User: My target is an archaeal HIT domain-containing protein, possibly just one domain of it: MDSCTRCLNSNPHNFVVVLSPTNMAEPTIFEKIISGEVPGNFVCRGSNWAAFLDVFPRSEGHTLVVPYRPVQRISDLSKDEITELFSGVQETQQKLGEYFGTTDFTVMVHDGPLAGQEIPHVHVHIIPRIEGDGGGALPLLFPNSKPPNPPDYQTLSELCNRIMEAQS

My starting design is an 82-residue minibinder: SDKEERRQRAFSLLYELGLYQMMAAYMKEKGQAGSGEESKELLKEIEKTYNKLKKMAEEDPSLEYYFKQAEKLYEKMKKILQ

This is the structural model for those sequences.
Amino acid sequence: MDSCTRCLNSNPHNFVVVLSPTNMAEPTIFEKIISGEVPGNFVCRGSNWAAFLDVFPRSEGHTLVVPYRPVQRISDLSKDEITELFSGVQETQQKLGEYFGTTDFTVMVHDGPLAGQEIPHVHVHIIPRIEGDGGGALPLLFPNSKPPNPPDYQTLSELCNRIMEAQS
Amino acid sequence: SDKEERRQRAFSLLYELGLYQMMAAYMKEKGQAGSGEESKELLKEIEKTYNKLKKMAEEDPSLEYYFKQAEKLYEKMKKILQ
């Protein structure tokens, strides 16, 4: 399999696209962005990860940091891959923070389809937060639930014990 | 499971169309849209991707949302690239 022609390291707005004649096994869309088969707007990249703007941003500056290896779950990444990926998260936060004038970010992973993962390739969402951006926090992910009041110590203790006992 | 995998595939196709729309908009901004082989080649890929999603939505009504978004993008890109 030959590599696609790409200009990933020359200009973030320079799209060099290799279309149609390739009949290779279907990679994830993030693999295609990383290889240059389809366009991407890269914020930064490292040896085994890349950061690029989301094409459907929730807020200005919404960026995805993805590992080159297209595993679906965080648990499938090696220790070194996790370390490099989150080094990339830090670098991305610094670049976005300098531009947007903020030190506040929403950083999240939807790990698996039930959690809302729509592309089966690990991606860390980084969204710079500024006043009036229209975003929310954790309760918006669970709009139909509420935390117990008062906290239920017995239920938590028993659940913790069951979790520990399920480990084989 | 199978339903979730179909939704993931549908979203991946929609995302790809979003990237193609971004490319079409860039070509328009640079005065390169609607002329020559590059526009024709991009439109072929767009139609191929769109038709895959359209077929999925015809077979699975739960994917209608993704198809409607894709249709909106497809119509915009046709205007730019034709």
């Amino acid at each position: 399999m030959d590599s696609c022609t790409r200009c990933l390291n020359s200009n973030p707005h320079n799209f060099v696209v290799v279309l149609s004649p390739t009949n290779m096994a279907e990679p994830t869309i993030f693999e295609k962005i990383i290889s240059g088969e389809v366009p991407g707007n890269f914020v930064c990249r490292g040896s085994n990860w890349a950061a690029f703007l989301d094409v459907f941003p929730r807020s200005e500056g919404h960026t995805l940091v993805v590992p080159y290896r297209p595993v679906q779950r965080i648990s499938d990444l090696s220790k070194d891959e996790i370390t490099e990926l989150f080094s990339g998260v830090q670098e991305t936060q610094q670049k976005l923070g300098e531009y947007f004038g903020t030190t506040d970010f929403t950083v999240m992973v939807h790990d698996g389809p039930l959690a809302g993962q729509e592309i089966p390739h690990v991606h860390v969402h980084i969204i710079p937060r500024i006043e009036g951006d229209g975003g929310g926090a954790l309760p918006l992910l669970f709009p139909n639930s509420k935390p117990p009041n008062p906290p239920d110590y017995q239920t938590l203790s028993e659940l913790c014990n069951r979790i520990m006992e399920a480990q084989s | 499971s199978d339903k979730e995998e179909r939704r993931q595939r549908a979203f991946s196709l929609l995302y790809e169309l979003g990237l193609y729309q971004m490319m079409a908009a860039y070509m328009k901004e640079k005065g390169q849209a609607g002329s020559g082989e590059e526009s024709k080649e991009l439109l072929k890929e767009i139609e191929k991707t769109y038709n895959k999603l359209k077929k999925m939505a015809e077979e699975d009504p739960s994917l209608e949302y993704y198809f409607k978004q894709a249709e909106k993008l497809y119509e915009k890109m046709k205007k730019i690239l034709q």

Where does it sit?

Advisor: Its first helix lies across a largely hydrophobic site that includes target Ile29, Ile33, Val38, Pro39, Val55, Phe56 and Ile119, along with charged Lys32, Asp54 and Glu118. All structures and outcomes here are computed predictions about the interface, not measurements. Each variant is compared with its parent, the best design so far.

User: Is Ser12→Asn expected to enhance or reduce affinity?

Advisor: It is expected to reduce it sharply. Binder Ser12 only grazes target Glu118, Ile119 and Pro120. Asn reaches target Ile29 and hydrogen-bonds to its backbone, while binder Leu19 loses target Pro39. The larger side chain may shift the helix, costing more than the new bond repays.

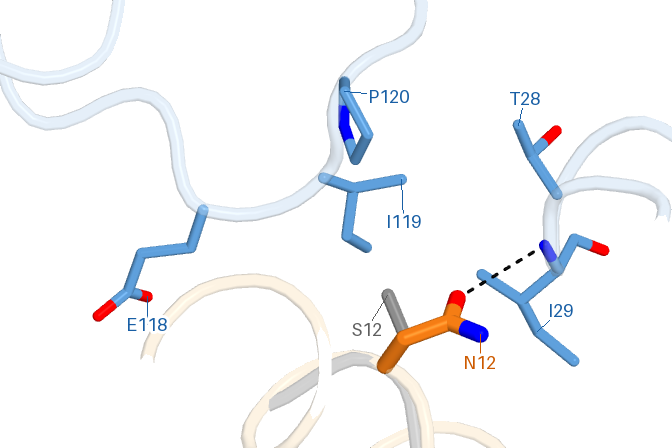
Ser12→Asn, with the old side chain gray, the new one orange, and target residues including Ile29, Glu118 and Ile119 blue. In every panel, a dashed line is a polar contact in that particular model; a bond that most other predictions lack is treated as absent in the text.

User: If Leu19→Trp/Tyr26→His were built, would it beat the parent?

Advisor: Probably not; it is predicted to fall far short. Binder Leu19 nestles among target Ile29, Ile33, Val38, Pro39 and Val55, and binder Tyr26 rests against target Phe15. The variant cannot be placed reliably. Trp may be too bulky, though the mutations aren't separated.

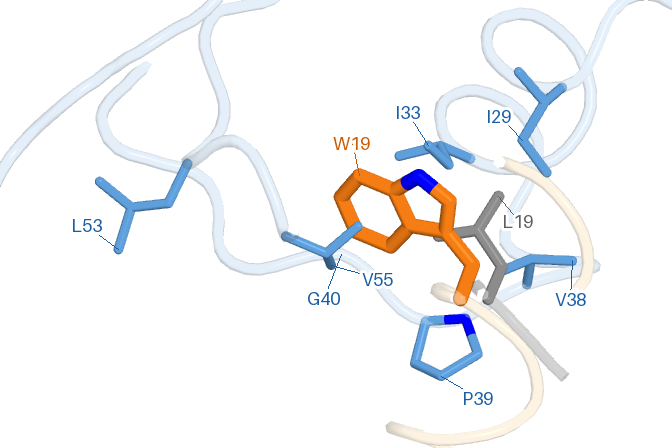
Leu19→Trp among target Ile33, Val38, Pro39 and Val55.

User: Would I regret ordering Phe11→Met/Tyr15→Arg?

Advisor: Probably; predicted binding gets much worse. Binder Phe11 leans on target Glu118 and Ile119. Binder Tyr15 sits among target Ile29, Phe30, Phe56 and Ile119, hydrogen-bonding to Asp54 and the Val55 backbone. No dependable complex emerges, plausibly because Arg brings a charge into mostly nonpolar surroundings.

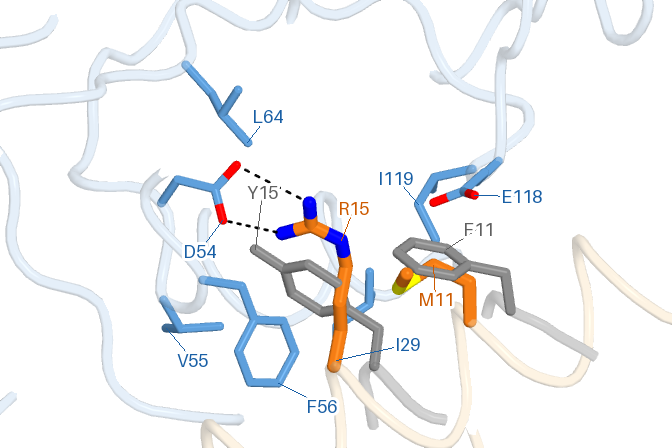
Phe11→Met/Tyr15→Arg with target Asp54, Phe56, Glu118 and Ile119.

User: Is Gln8→Glu/Leu14→Gln/Tyr15→Phe/Glu41→Pro expected to increase affinity?

Advisor: No, a large decrease is expected. In the parent, binder Gln8 hydrogen-bonds to the backbone of target Gln117, and binder Leu14 touches target Phe56. The variant's placement is uncertain. Phe lacks Tyr's hydrogen-bonding hydroxyl, Glu and Gln add charge or polarity, and Pro may disturb the second helix; any could contribute.

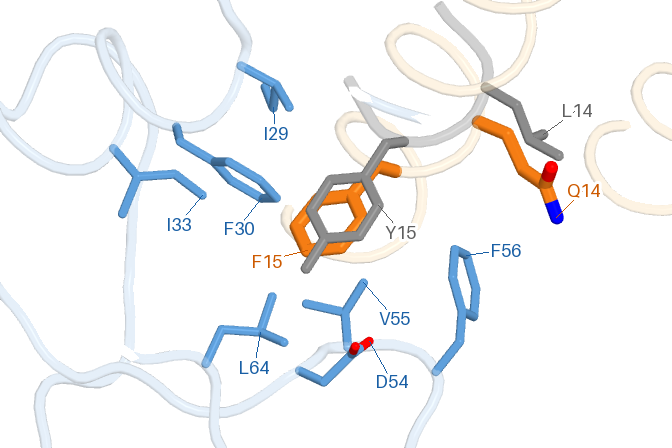
Leu14→Gln/Tyr15→Phe with target Phe30, Asp54, Val55 and Phe56.

User: Could Leu19→Phe/Leu42→Ile cost the binder some grip?

Advisor: Yes, the modelled grip loosens greatly. Binder Phe19 trades target Ile29 for Gly40 and Phe52, while position 42 stays off the interface. Binder Lys52 gains a salt bridge to target Glu26, but binder Tyr15 loses its hydrogen bond to target Val55. Perhaps the bigger ring levers the helix out of place.

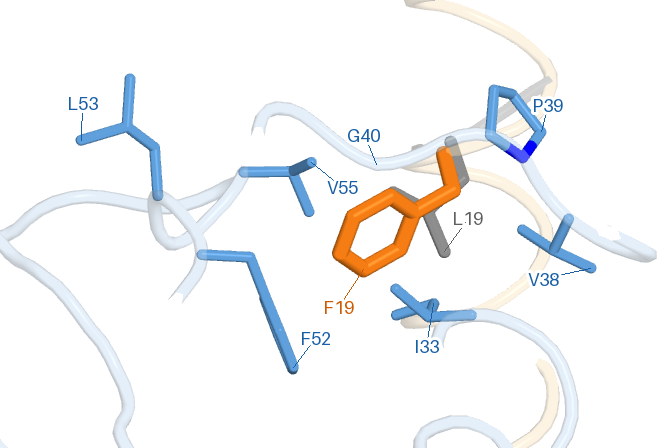
Leu19→Phe with target Pro39, Gly40, Phe52 and Val55.

User: Would swapping the parent for Phe11→Tyr/Glu16→Asp improve our hit?

Advisor: No, a major setback is predicted. Binder Glu16 touches target Ile29 and forms a salt bridge with Lys32. The shorter Asp might not reach, or the added hydroxyl at binder position 11 might fit poorly. Without a trustworthy complex, both remain guesses.

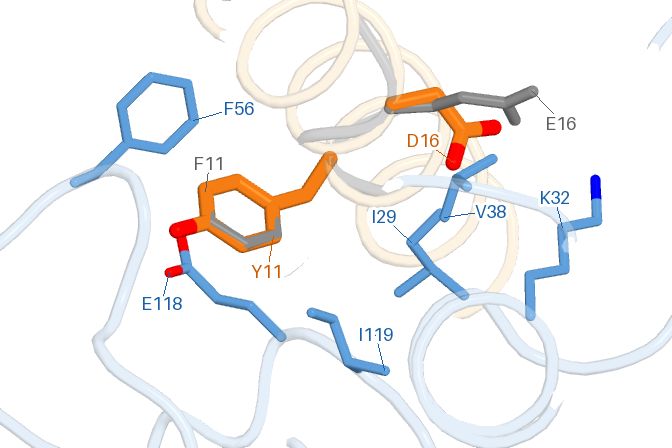
Phe11→Tyr/Glu16→Asp laid onto the parent's pose, with target Ile29, Lys32, Phe56 and Ile119.

User: Should Glu4→Asp/Gln8→Met/Met23→Tyr/Lys52→Glu enhance or reduce affinity?

Advisor: It is expected to enhance it, and this becomes the parent. Binder Asp4 keeps target Pro113. Met at position 8 gives up the hydrogen bond to target Gln117 but adds Pro113 to its contacts with Glu118 and Pro120; a nonpolar chain may suit those proline rings. Binder Tyr23 keeps target Pro39 and drops Val17, while binder Glu52 has no lasting contact. No single mutation can take the credit.

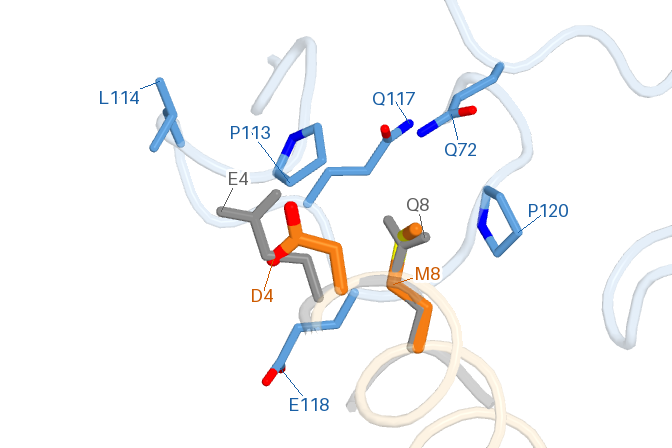
Glu4→Asp/Gln8→Met with target Pro113, Gln117, Glu118 and Pro120.

User: Would a Leu19→Ala variant beat this parent?

Advisor: Most likely, yes; predicted binding improves, and the mutation is carried forward. Leu presses against target Ile29, Ile33, Pro39 and Val55, whereas Ala only brushes the surface. Meanwhile, binder Glu16 gains target Val38, binder Tyr20 gains target Pro39, and binder Tyr15 trades target Ile29 for Ile33. A small residue seems to let the helix settle, which also fits the losses in variants carrying Trp or Phe here.

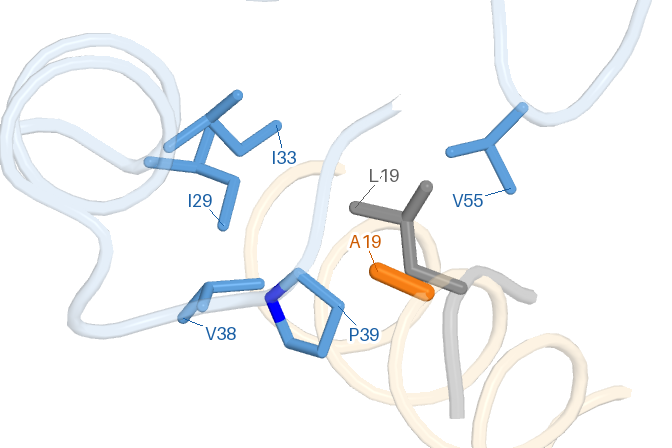
Leu19→Ala with target Ile33, Val38, Pro39 and Val55.

User: Is Lys28→Glu/Lys40→Arg something I'd regret ordering?

Advisor: Not really; predicted binding is about the same, so the parent stays. Neither binder position makes lasting contact with the target before or after, which may be why even a charge reversal is tolerated.

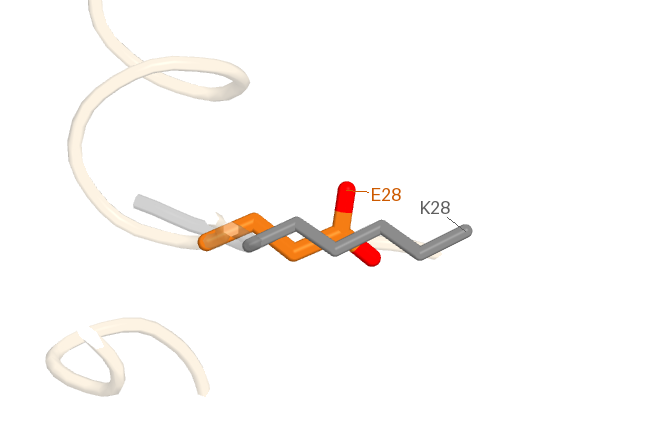
Lys28→Glu, with no target residue near enough to draw.

User: Should I expect higher affinity from Asp4→Ser/Met8→Gly/Tyr15→Asn/Glu16→Arg?

Advisor: No, a steep drop is expected. The variant finds no convincing position. It shrinks side chains that meet target Pro113, Pro120 and Phe56, and puts a positive charge where the parent pairs with target Lys32. Gly may also weaken the helix, so the blame could be shared.

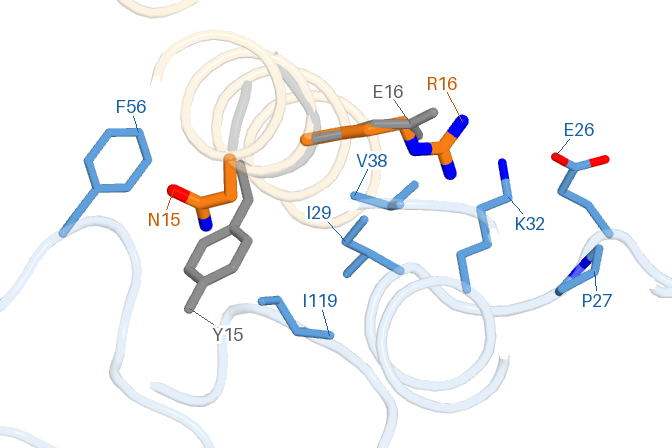
Tyr15→Asn/Glu16→Arg laid onto the parent's pose, with target Ile29, Lys32, Phe56 and Ile119.

User: Could Glu41→Lys loosen the binder's hold?

Advisor: No, the modelled hold stays much as before, and the parent is kept. Neither Glu nor Lys engages the target consistently from this spot on the second helix.

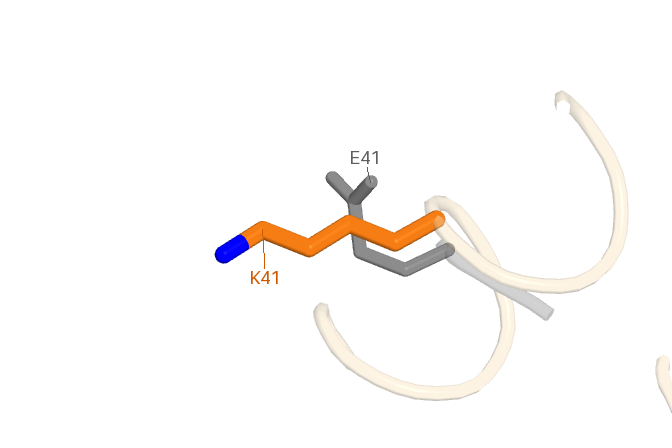
Glu41→Lys, with no target residue within drawing range.

User: Would switching to Arg9→Met/Tyr15→Asp/Glu16→Leu/Tyr20→Trp improve our hit?

Advisor: No, it is a severe predicted setback. Binder Arg9 hardly meets target Glu26, but binder Tyr20 covers target Val38 and Pro39, where Trp might crowd. Asp replaces a well-enclosed ring with a charge, and Leu cannot form the salt bridge to target Lys32. These are only suspects, as the new contacts are unresolved.

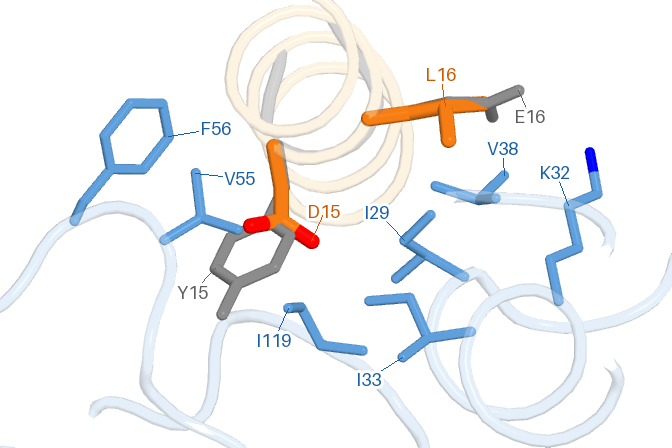
Tyr15→Asp/Glu16→Leu laid onto the parent's pose, with target Lys32, Ile33, Val55 and Phe56.

User: Is Arg9→Gln/Phe11→Leu/Tyr20→Ile/Tyr23→Phe likely to enhance or reduce affinity?

Advisor: It is expected to reduce it greatly. The parent's rings at 11, 20 and 23 cover target Glu118, Ile119, Val38 and Pro39. Their replacements are hydrophobic, yet no reliable arrangement results, suggesting that shape matters too. The responsible mutation is unclear.

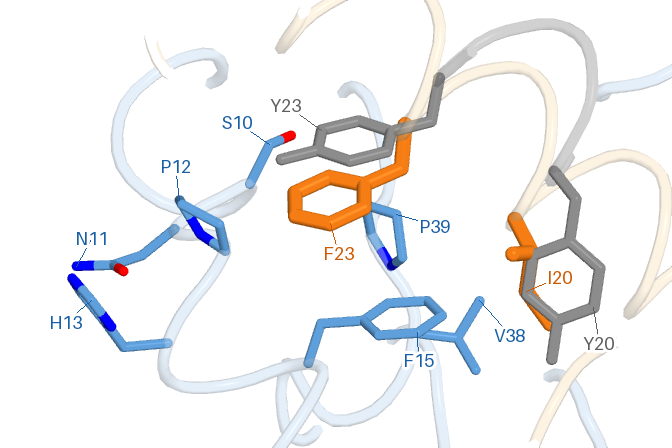
Tyr20→Ile/Tyr23→Phe with target Phe15, Val38 and Pro39.

User: If built, would Asp4→Leu/Leu14→Ile/Tyr15→Leu/Glu16→Asp outdo the parent?

Advisor: Probably not; predicted binding is far weaker. Its placement is doubtful too. Leu cannot reproduce binder Tyr15's hydrogen bonds to target Asp54 and Val55, and Asp shortens the reach toward target Lys32. The mutations facing target Pro113 and Phe56 may add to the loss.

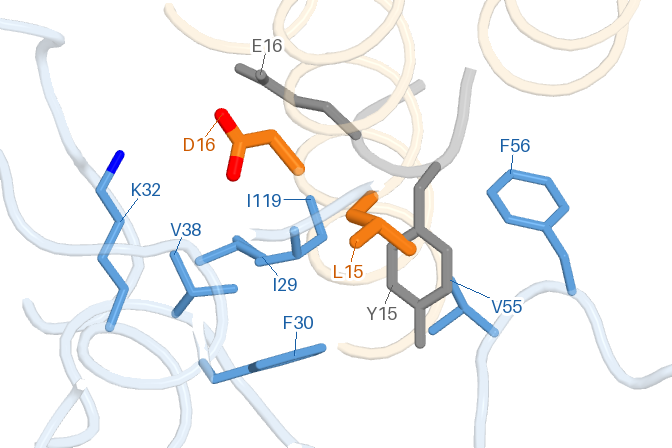
Tyr15→Leu/Glu16→Asp with target Phe30, Lys32, Val55 and Phe56.

User: Would I regret ordering Arg9→Lys/Lys40→Arg?

Advisor: Not really; computed binding is essentially unchanged, and the parent stays. Where Arg skims target Glu26, binder Lys9 forms a salt bridge. However, binder Glu52 also ends up near that negative charge, perhaps cancelling the benefit. Position 40 remains off the interface.

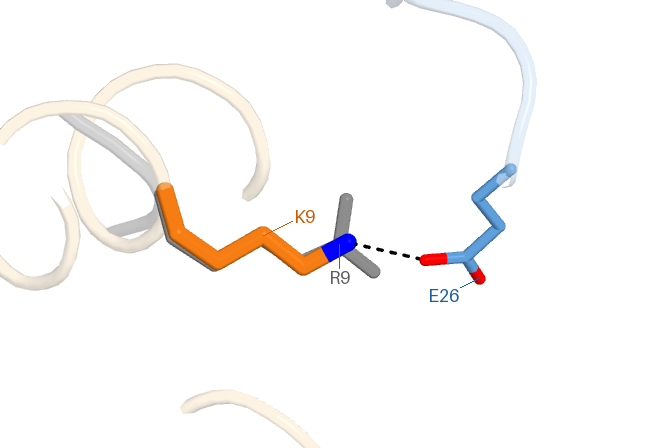
Arg9→Lys with target Glu26.

User: Is Glu16→Asp alone expected to increase affinity?

Advisor: No, a large decrease is expected. Binder Glu16 lies along target Ile29 and Val38 and pairs with Lys32, whereas Asp yields no credible complex. The charge is the same and only a methylene is missing, so reach probably matters, though Asp also favors helices less. This mutation could explain the earlier losses that include it.

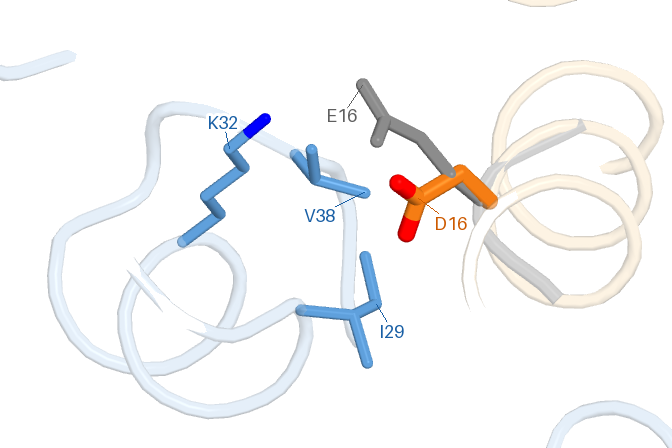
Glu16→Asp laid onto the parent's pose, with target Ile29, Lys32 and Val38.

User: Could Arg9→Lys/Met22→Asn cost some grip?

Advisor: No, the predicted grip tightens, and this becomes the parent. Binder Lys9 has no persistent contact this time, and position 22 goes from grazing target Pro39 and Asn41 to grazing Val55. Those contacts don't explain the gain. The earlier neutral variant with Lys9 hints at Asn22, but nothing isolates it.

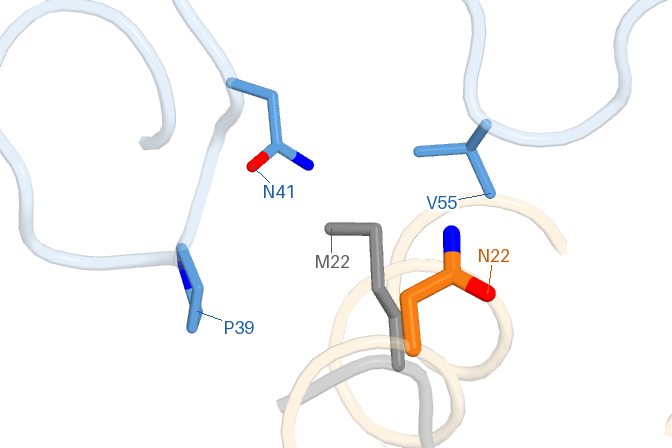
Met22→Asn with target Pro39, Asn41 and Val55.

User: Would trading the parent for Phe11→Asn improve our hit?

Advisor: No, a setback is predicted, so Phe stays. Binder Phe11 spans target Phe56, Glu118 and Ile119, while Asn keeps only Glu118. The small polar side chain presumably leaves hydrophobic surface uncovered.

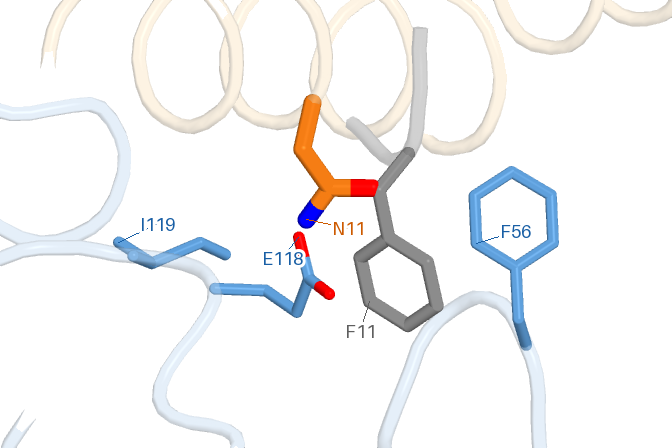
Phe11→Asn with target Phe56, Glu118 and Ile119.

User: Which design comes out best overall?

Advisor: The one carrying Glu4→Asp/Gln8→Met/Arg9→Lys/Leu19→Ala/Met22→Asn/Met23→Tyr/Lys52→Glu. It is predicted to bind far better than the start, with a confidently modelled interface.

Its sequence is: SDKDERRMKAFSLLYELGAYQNYAAYMKEKGQAGSGEESKELLKEIEKTYNELKKMAEEDPSLEYYFKQAEKLYEKMKKILQ

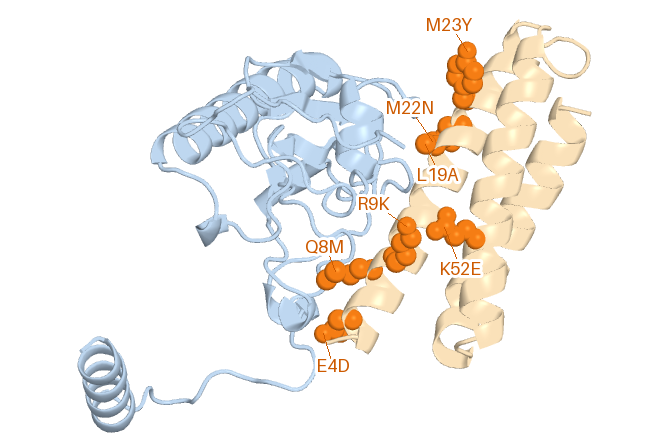
The whole final complex, with the target pale blue, the binder pale orange and side chains that differ from the start as orange spheres.

User: What does this target want from a binder?

Advisor: The predictions favor one helical face built around binder Phe11, Tyr15 and Glu16. Position 11 suits a hydrophobic ring against target Phe56 and Ile119. Position 15 suits Tyr, which both fills nonpolar space and hydrogen-bonds to target Asp54 and Val55; every variant replacing it fares far worse, though always alongside other mutations. Position 16 calls for full-length Glu facing target Lys32.

Around that core, the favored design sets Asp4 and Met8 against target Pro113, its Leu14 against target Phe56, and its Tyr20 and Tyr23 against target Pro39. Small residues are preferred at binder positions 12 and 19.

The predictions argue against Asn at 11 or 12, bulk at 19, replacing Tyr15 and shortening Glu16, while charge reversals away from the interface offer little.